# Reading an Antibody Interface on a LuxR-Type Domain

The target was a HTH luxR-type domain-containing protein from Gammaproteobacteria, and the sequence used here may be only one domain of it. Domains of this family typically bind DNA through a helix-turn-helix.

Target sequence: MYECYRRCCPFNRSAAPLTKRELECLNWAAAGKTSWEIGHILGISERTVNFHIGNCMQKTNSANRQQAISKCLSIEIISCGTF

The binder was an antibody Fv, a heavy and a light variable domain. Residues were numbered sequentially along each chain shown.

Starting design, heavy then light chain: VH: EVQLQESGPSLVKPSQTLSLTCSVTGDSITSDPWSWIRKFPGNKLEYMGYIDDDGSTSYHPSLKSRISITRDTSKNQYYLQLNSVTTEDTATYYCAREPGDYWGQGTSVTVSS VL: DIVLTQSPATLSVTPGDSVSLSCRASQSGSSYVHWYQQKSHESPRLLIKYVTELDSGIPSRFSGSGSGTDFTLSINSVETEDFGMYFCQQWYLSLATFGGGTKLEIK

Modelled complex:
């Protein structure tokens, strides 16, 4: 695992690492869950899921959720989950 | 309907700690992120920080040494503490839900001897 | 640190005029740019989120545009209820920054 994750994201040198909640949301998204479903799983609002995924996109310099998922899968900080 | 209401003292002496409460109804504070924003005389807004749905916080770098945002989930309230205040901390303080779709009415705080 | 500069500081118009308010970031950040209206003695009101999306209940005469470092709030045919302060805000890397505001006032 890159030391960069403890201080910064390798895709954005200005960014802090993904938070626990950001990783949780992105992991479920990588497993194919919608933001509504993720909110149900985590006990938070769909808006808050979108807030966390939006932060992930900024921390990874991603234009969309799919790109954030792809980048984070490529460095193994998330997985396709329970499949 | 989500409602937020700030409460706390209107006058605080320099060097003391400013403590404010935001009471939230119509939403659980564990379901959303919640922020503190202040408006200075002269209409300048400053985002002070937020507390996340899981209790994690993020603060404006200029305030990081003196600010604390906490919560009590059983009361559905979150709090601002600002230590070592000066007259430059005189402002109207707002609590808000992120991304700013619901705001409290604001509470005016004067820091004066 | 990103600084948001709003211009003009004051904009005097007659009801019915169409106007554009500028928000410029000191460096490239994000498209998480929001616009707020604040009238005297009121709390800020969210108008536009994510550069272009009207918040629920906001009249369609408001619109937003921009990218990179340059963002614009447009009001098509200003109404008397629209006078007040307008602030832009950018959310980037877990921090929000507000612009200095534009006062929209009656000519």
């Amino acid at each position: 695992m890159y030391e960069c994750y403890r201080r910064c994201c390798p895709f954005n040198r200005s960014a802090a690492p993904l938070t626990k909640r950001e990783l949780e949301c992105l992991n479920w998204a990588a497993a194919g869950k919608t933001s509504w479903e993720i909110g149900h799983i985590l006990g938070i609002s769909e808006r808050t899921v979108n807030f966390h995924i939006g932060n992930c996109m900024q921390k990874t310099n991603s234009a969309n959720r799919q790109q954030a998922i792809s980048k984070c899968l490529s460095i193994e900080i998330i997985s396709c989950g329970t499949f | 309907e989500v409602q937020l209401q700030e409460s706390g003292p209107s006058l605080v002496k320099p060097s003391q700690t400013l403590s404010l409460t935001c009471s939230v109804t119509g939403d659980s504070i564990t379901s959303d992120p919640w922020s503190w924003i202040r408006k200075f005389p002269g209409n300048k807004l400053e985002y002070m920080g937020y507390i996340d749905d899981d209790g994690s916080t993020s603060y404006h770098p200029s305030l990081k040494s003196r600010i604390s945002i906490t919560r009590d989930t059983s009361k559905n309230q979150y709090y601002l503490q600002l230590n070592s205040v000066t007259t430059e901390d005189t402002a109207t303080y707002y609590c808000a839900r992120e991304p700013g779709d619901y705001w409290g009415q604001g509470t005016s705080v004067t820091v004066s001897s | 640190d990103i600084v948001l500069t709003q211009s003009p500081a004051t904009l005097s118009v007659t009801p019915g005029d169409s106007v554009s308010l500028s928000c410029r970031a000191s460096q490239s950040g994000s498209s998480y740019v929001h616009w707020y209206q604040q009238k005297s003695h009121e709390s800020p009101r969210l108008l536009i989120k994510y550069v272009t999306e009207l918040d629920s209940g906001i009249p369609s005469r408001f619109s937003g545009s921009g990218s990179g470092t340059d963002f614009t709030l447009s009001i098509n045919s200003v109404e008397t209820e629209d006078f007040g302060m307008y602030f832009c805000q950018q959310w980037y890397l877990s921090l929000a920054t507000f612009g200095g505001g534009t006062k929209l006032e009656i000519k």

Every structure and every ranking below was computed by a prediction model; none has been tested in the laboratory.

The site on the target combined helical residues, among them R21, R47, T48, F51, N55 and Q58, with loop residues such as N12, S14, I44 and S45. It therefore offered positive charge (R21, R47), an aromatic surface (F51) and polar groups (N55, Q58). In the starting model, heavy D32 and D101 formed salt bridges with target R47, and heavy D53 formed one with target R21. Heavy P33 and Y50 and light W91 lay against target F51, while light L93 covered target S14, A15, Q58 and K59.

In each step, one or more swaps were made on the incumbent, the best design so far, and the result was compared with it.

## 1. Heavy R to I at position 97

This swap in CDR-H3 scored level with the incumbent, which stayed in place. Heavy R97 had lain against target R47, two positive charges close together. I97 kept the contact without the charge, and the backbone of heavy P99 gained a hydrogen bond to R47. Removing the repulsion might have been expected to help, but the contacts do not show why the ranking held still.

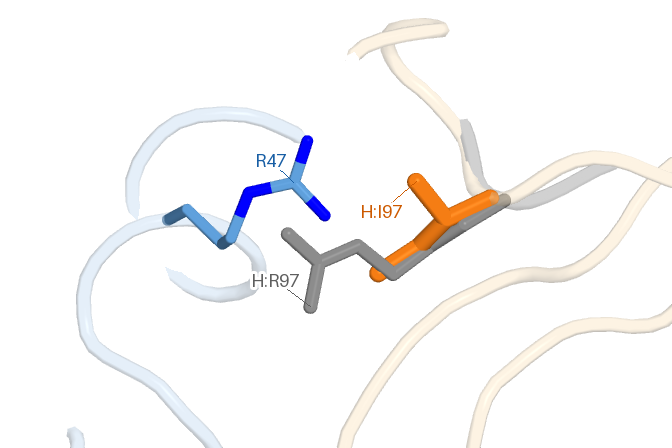
Close-up of heavy R97I, with the old side chain in gray, the new one in orange and target R47 in blue. The close-ups each come from a single predicted structure, whose polar contacts are dashed; the text counts only contacts that most of the models share.

## 2. Heavy S to R at position 31, light S to N at 31, light Y to R at 32

Together these three swaps scored above the incumbent and were carried forward. In CDR-H1, heavy R31 kept the backbone hydrogen bonds of S31 to target S45 and T48 and added contact with target I44. In CDR-L1, light Y32 had only rested on target G54. R32 touched G54 and Q58, and its side chain hydrogen-bonded to N55 and to the backbone of F51 and G54. Light position 31 had no lasting target contact before or after. Arginine's long, polar side chain probably suited this polar patch, but the gain belonged to the set, not to any one swap.

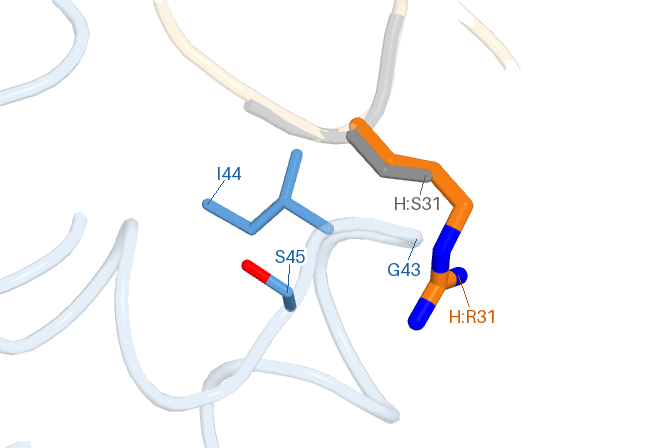
Close-up of heavy S31R with target G43, I44 and S45.

## 3. Heavy D to E at position 54

This single swap in CDR-H2 scored above the incumbent and was carried forward. Heavy D54 had only grazed target R21. E54 lay against target K20 and R21 and formed a salt bridge with K20, while neighboring heavy D52 came to rest on target H52. The likely reason is size: glutamate carries the same negative charge as aspartate on a longer side chain, here beside two positive target residues.

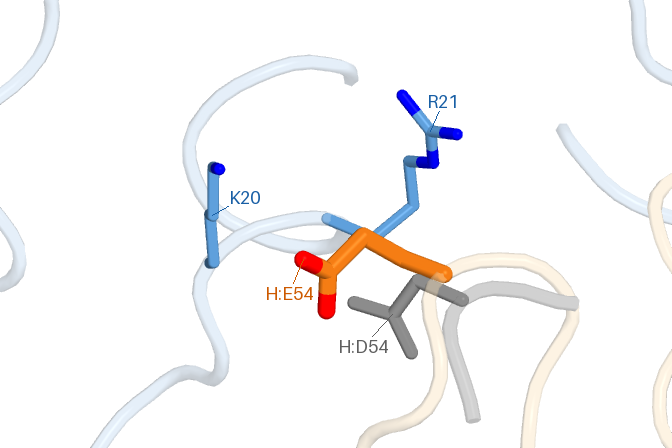
Close-up of heavy D54E with target K20 and R21.

## 4. Heavy P to V at position 33, light W to F at position 91

The pair scored above the incumbent and was carried forward. In CDR-H1, heavy P33 had touched target T48 and F51; V33 kept only F51. In CDR-L3, light W91 had lain against F51 and hydrogen-bonded to target N55. F91 kept the F51 contact and the backbone hydrogen bond to target Q58 but lost the one to N55. Elsewhere, heavy R97 rested on target R47, and heavy E54 now sat near target E24, a like charge. The listed contacts did not clearly improve, so they do not explain the gain, and the two swaps cannot be separated.

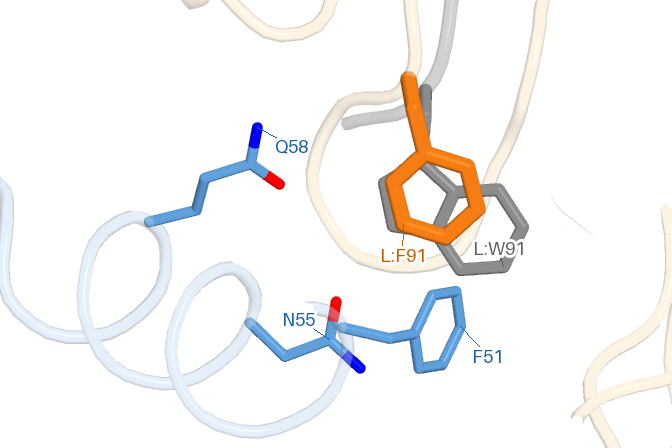
Close-up of light W91F with target F51, N55 and Q58.

## 5. Heavy D to K at position 52, light L to Q at position 93

This pair scored level with the incumbent, which was kept. In CDR-H2, heavy D52 had rested on target H52, while K52 lay against target F51 instead. In CDR-L3, light L93 had covered target S14, A15, Q58 and K59; Q93 kept only its backbone hydrogen bond to Q58. Light Y92 also lost its hydrogen bond to target N12, and heavy E54 was no longer close to target E24. So much lost contact might have been expected to cost something, and the contacts do not say what made up for it.

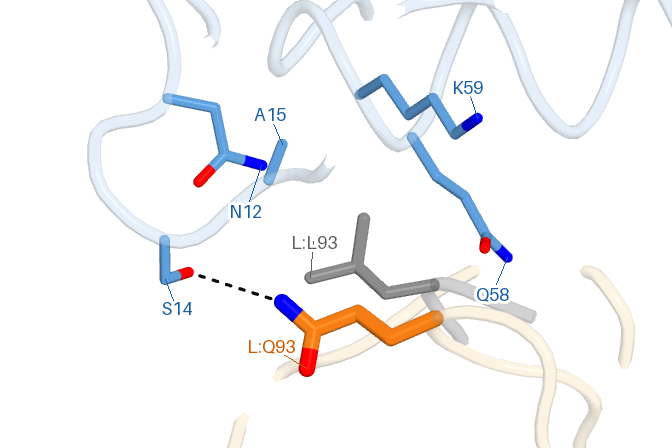
Close-up of light L93Q with target N12, S14, A15, Q58 and K59.

## 6. Heavy R to W at position 31, light F to M at position 91

These swaps scored level with the incumbent, so neither was kept. Heavy W31 lost the contact with target I44 but kept the backbone hydrogen bonds to target S45 and T48. Light M91 lost F91's contact with target F51 and kept the backbone hydrogen bond to target Q58. At both positions the bonds that survived came from the binder's backbone, which may be why changing the side chains moved the ranking so little.

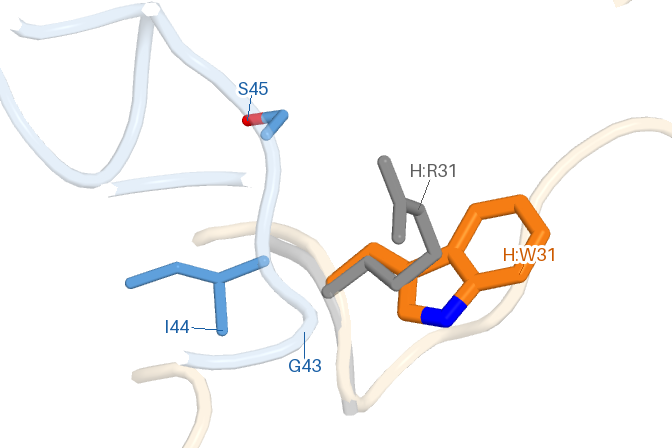
Close-up of heavy R31W with target G43, I44 and S45.

## 7. Heavy E to D at position 54

This reversal of an earlier swap scored level with the incumbent, and E54 stayed. In the current model, heavy E54 lay against target R21 but also sat near the like-charged target E24. D54 still touched R21 and was no longer close to E24. The shorter side chain may have traded reach for less repulsion. Glutamate's earlier advantage over aspartate thus did not reappear once positions 33 and 91 had changed.

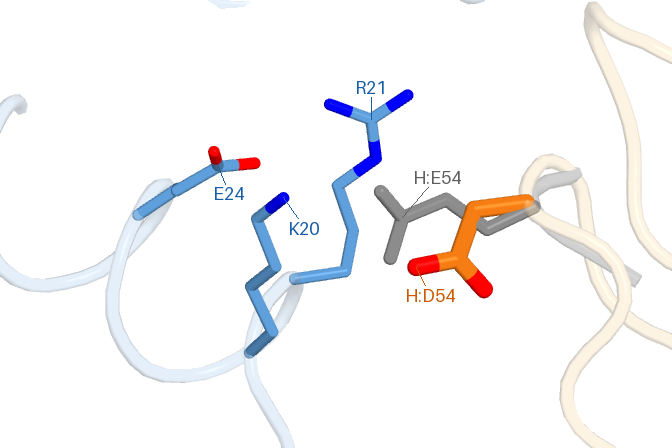
Close-up of heavy E54D with target K20, R21 and E24.

## 8. Heavy Y to G at position 50, heavy R to K at position 97, light Y to F at position 92

This trio scored below the incumbent, which was retained. In CDR-H2, heavy Y50 had lain against target F51, and G50 had no lasting contact. In CDR-H3, heavy K97 kept both R97's contact with target R47 and its like charge. In CDR-L3, light Y92 had hydrogen-bonded to target N12 and rested on target Q58; F92, lacking the hydroxyl, only grazed Q58. Heavy D32 also lost its salt bridge with target R47, though heavy D101 gained one. Lost aromatic and polar contact probably contributed, but the blame cannot be divided among the three.

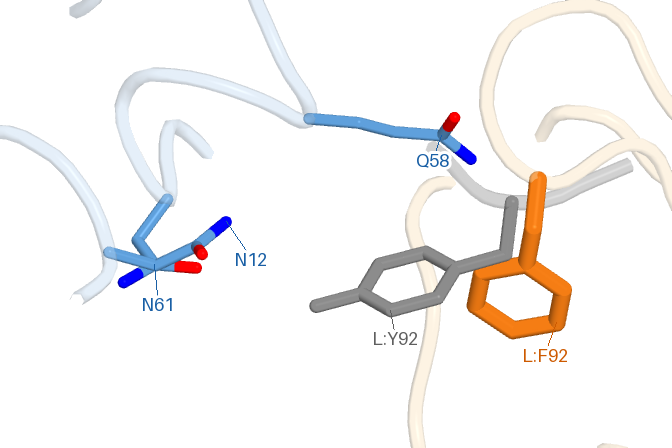
Close-up of light Y92F with target N12, Q58 and N61.

## 9. Heavy R to K at position 31, heavy E to H at position 54, light S to N at position 30

The three swaps scored level with the incumbent, which did not change. Heavy K31 reproduced every contact of R31, as might be expected of another long, positive side chain. Heavy H54 only grazed target K20 and R21, where E54 had lain against R21. In CDR-L1, light S30 had hydrogen-bonded to target Q58; N30 bonded instead to the backbone of target S62, while the backbone of light G29 took up a bond to Q58.

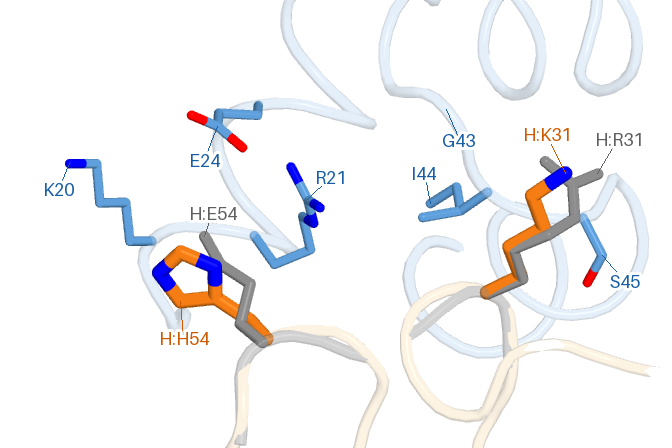
Close-up of heavy R31K and heavy E54H with target K20, R21, E24, G43, I44 and S45.

## 10. Heavy Y to L at position 50, heavy D to Y at position 52

This pair scored level with the incumbent, which held its place. Heavy L50 still lay against target F51, so a nonpolar side chain without an aromatic ring could keep that contact. Heavy D52 had touched only target H52; Y52 touched both H52 and F51 and hydrogen-bonded to target N55. The added contacts brought no predicted gain, and the model gives no clear reason.

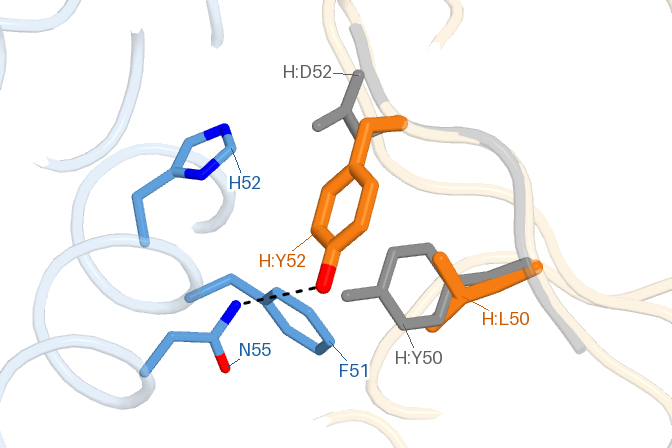
Close-up of heavy D52Y and heavy Y50L with target F51, H52 and N55.

## 11. Light R to V at position 32

This single swap scored level with the incumbent, and R32 stayed. Light R32 had hydrogen-bonded to target N55 and Q58 and to the backbone of target F51 and G54. V32, short and nonpolar, only grazed Q58, and light S30 lost its own hydrogen bond to Q58. The richest set of side-chain hydrogen bonds in the light chain could thus be removed without a predicted penalty. The contacts do not explain why.

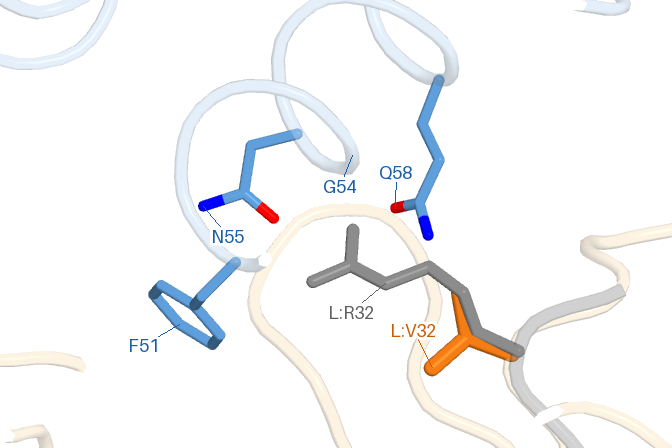
Close-up of light R32V with target F51, G54, N55 and Q58.

## 12. Heavy D to K at position 32, heavy V to I at position 33

The pair scored level with the incumbent, which was kept. Heavy D32 had formed a salt bridge with target R47 and hydrogen bonds to target S45 and T48. K32, with its charge reversed, only grazed S45 and T48. Heavy I33 touched both T48 and F51, where V33 had touched F51 alone. Heavy R97 lost its contact with R47, but heavy D101 formed a salt bridge with it, which may have offset the loss at position 32.

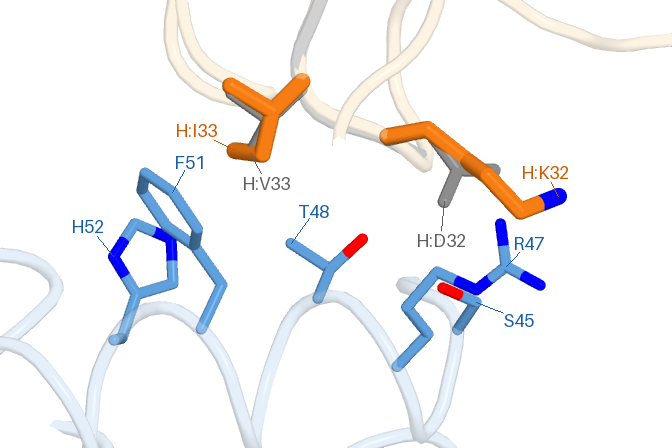
Close-up of heavy D32K and heavy V33I with target S45, R47, T48, F51 and H52.

## 13. Heavy T to I at position 30

This swap at the edge of CDR-H1 scored level with the incumbent, which was unchanged. Both T30 and I30 only grazed target G43 and I44. With so little contact either way, a flat result was probably to be expected.

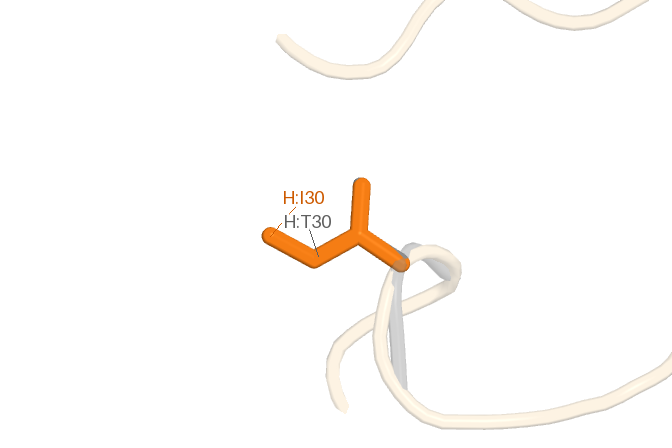
Close-up of heavy T30I, where no target residue is close enough to be drawn.

## 14. Heavy Y to E at position 50, light S to G at position 30

These swaps scored level with the incumbent, which stayed. Heavy E50 only grazed target F51, where Y50 had lain against it. Light G30 had no side chain to replace S30's hydrogen bond to target Q58, but the backbone of light G29 supplied one. That may have softened the light-chain loss; the contacts do not explain the tolerance at heavy 50.

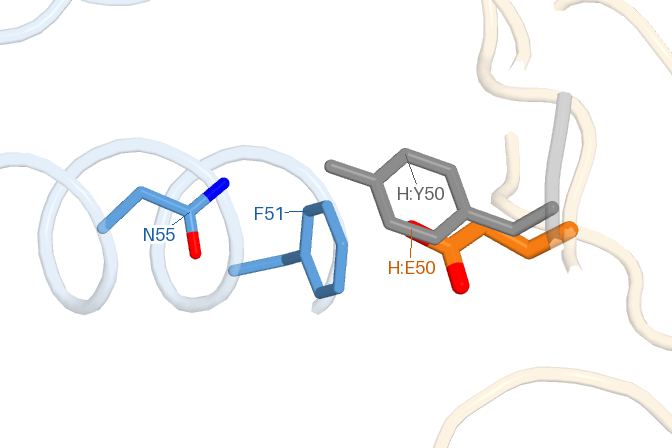
Close-up of heavy Y50E with target F51 and N55.

## 15. Heavy D to V at position 53

This single swap scored below the incumbent, which was retained. Heavy D53 had formed a salt bridge with target R21, hydrogen-bonded to target H52 and touched target I44 and T48. V53 kept only the I44 contact. Heavy D52 also lost its contact with H52, and light Y92 its bond to target N12, while heavy D101 gained a salt bridge with target R47. The likeliest reason is charge: valine cannot pair with an arginine.

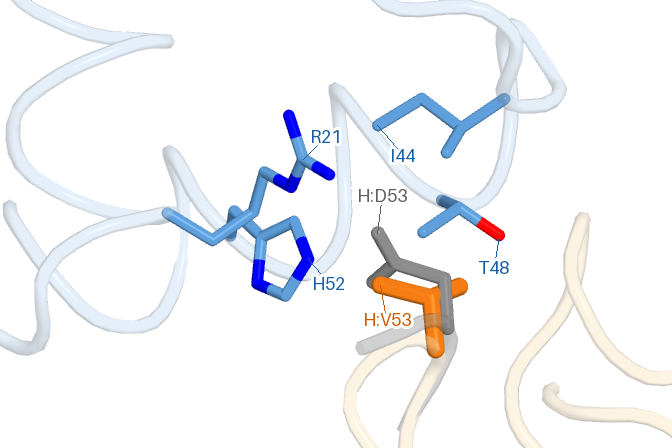
Close-up of heavy D53V with target R21, I44, T48 and H52.

## The final design

The overall best was the design from step 4, which scored far above the starting design, with a confidently predicted interface. It carried heavy S31R, P33V and D54E, and light S31N, Y32R and W91F.

Final design, heavy then light chain: VH: EVQLQESGPSLVKPSQTLSLTCSVTGDSITRDVWSWIRKFPGNKLEYMGYIDDEGSTSYHPSLKSRISITRDTSKNQYYLQLNSVTTEDTATYYCAREPGDYWGQGTSVTVSS VL: DIVLTQSPATLSVTPGDSVSLSCRASQSGSNRVHWYQQKSHESPRLLIKYVTELDSGIPSRFSGSGSGTDFTLSINSVETEDFGMYFCQQFYLSLATFGGGTKLEIK

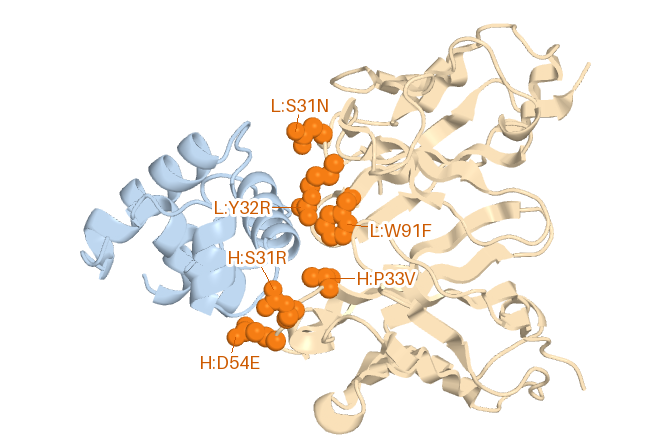
The whole final complex, with the target in pale blue, the binder in pale orange and the side chains that differ from the start as orange spheres.

## What this target wants from a binder

The clearest lesson concerned heavy position 53. The predictions favored a negative side chain there, facing target R21 and H52, and a nonpolar replacement scored lower on its own. At heavy 54, glutamate beat aspartate once but only matched it later, so the predictions favored it weakly.

Around target F51, they favored valine at heavy 33 together with phenylalanine at light 91, though the two were never separated. Isoleucine at 33 and methionine at 91 also held level, each alongside another swap. Heavy 50 tolerated leucine and even glutamate in pairs; glycine appeared only in a set that scored lower, so it remained a doubtful choice. The same set left light Y92 worth keeping, without proving its value.

Arginines at heavy 31 and light 32 arrived in a set that scored higher, yet later replacements held level, so neither looked essential. Heavy 30, 52 and 97 and light 30 and 93 also appeared permissive, mostly on the evidence of combined swaps. The predictions thus favored guarding the negative charge at heavy 53 first, keeping nonpolar contact with F51, and not counting contacts as though each were worth the same.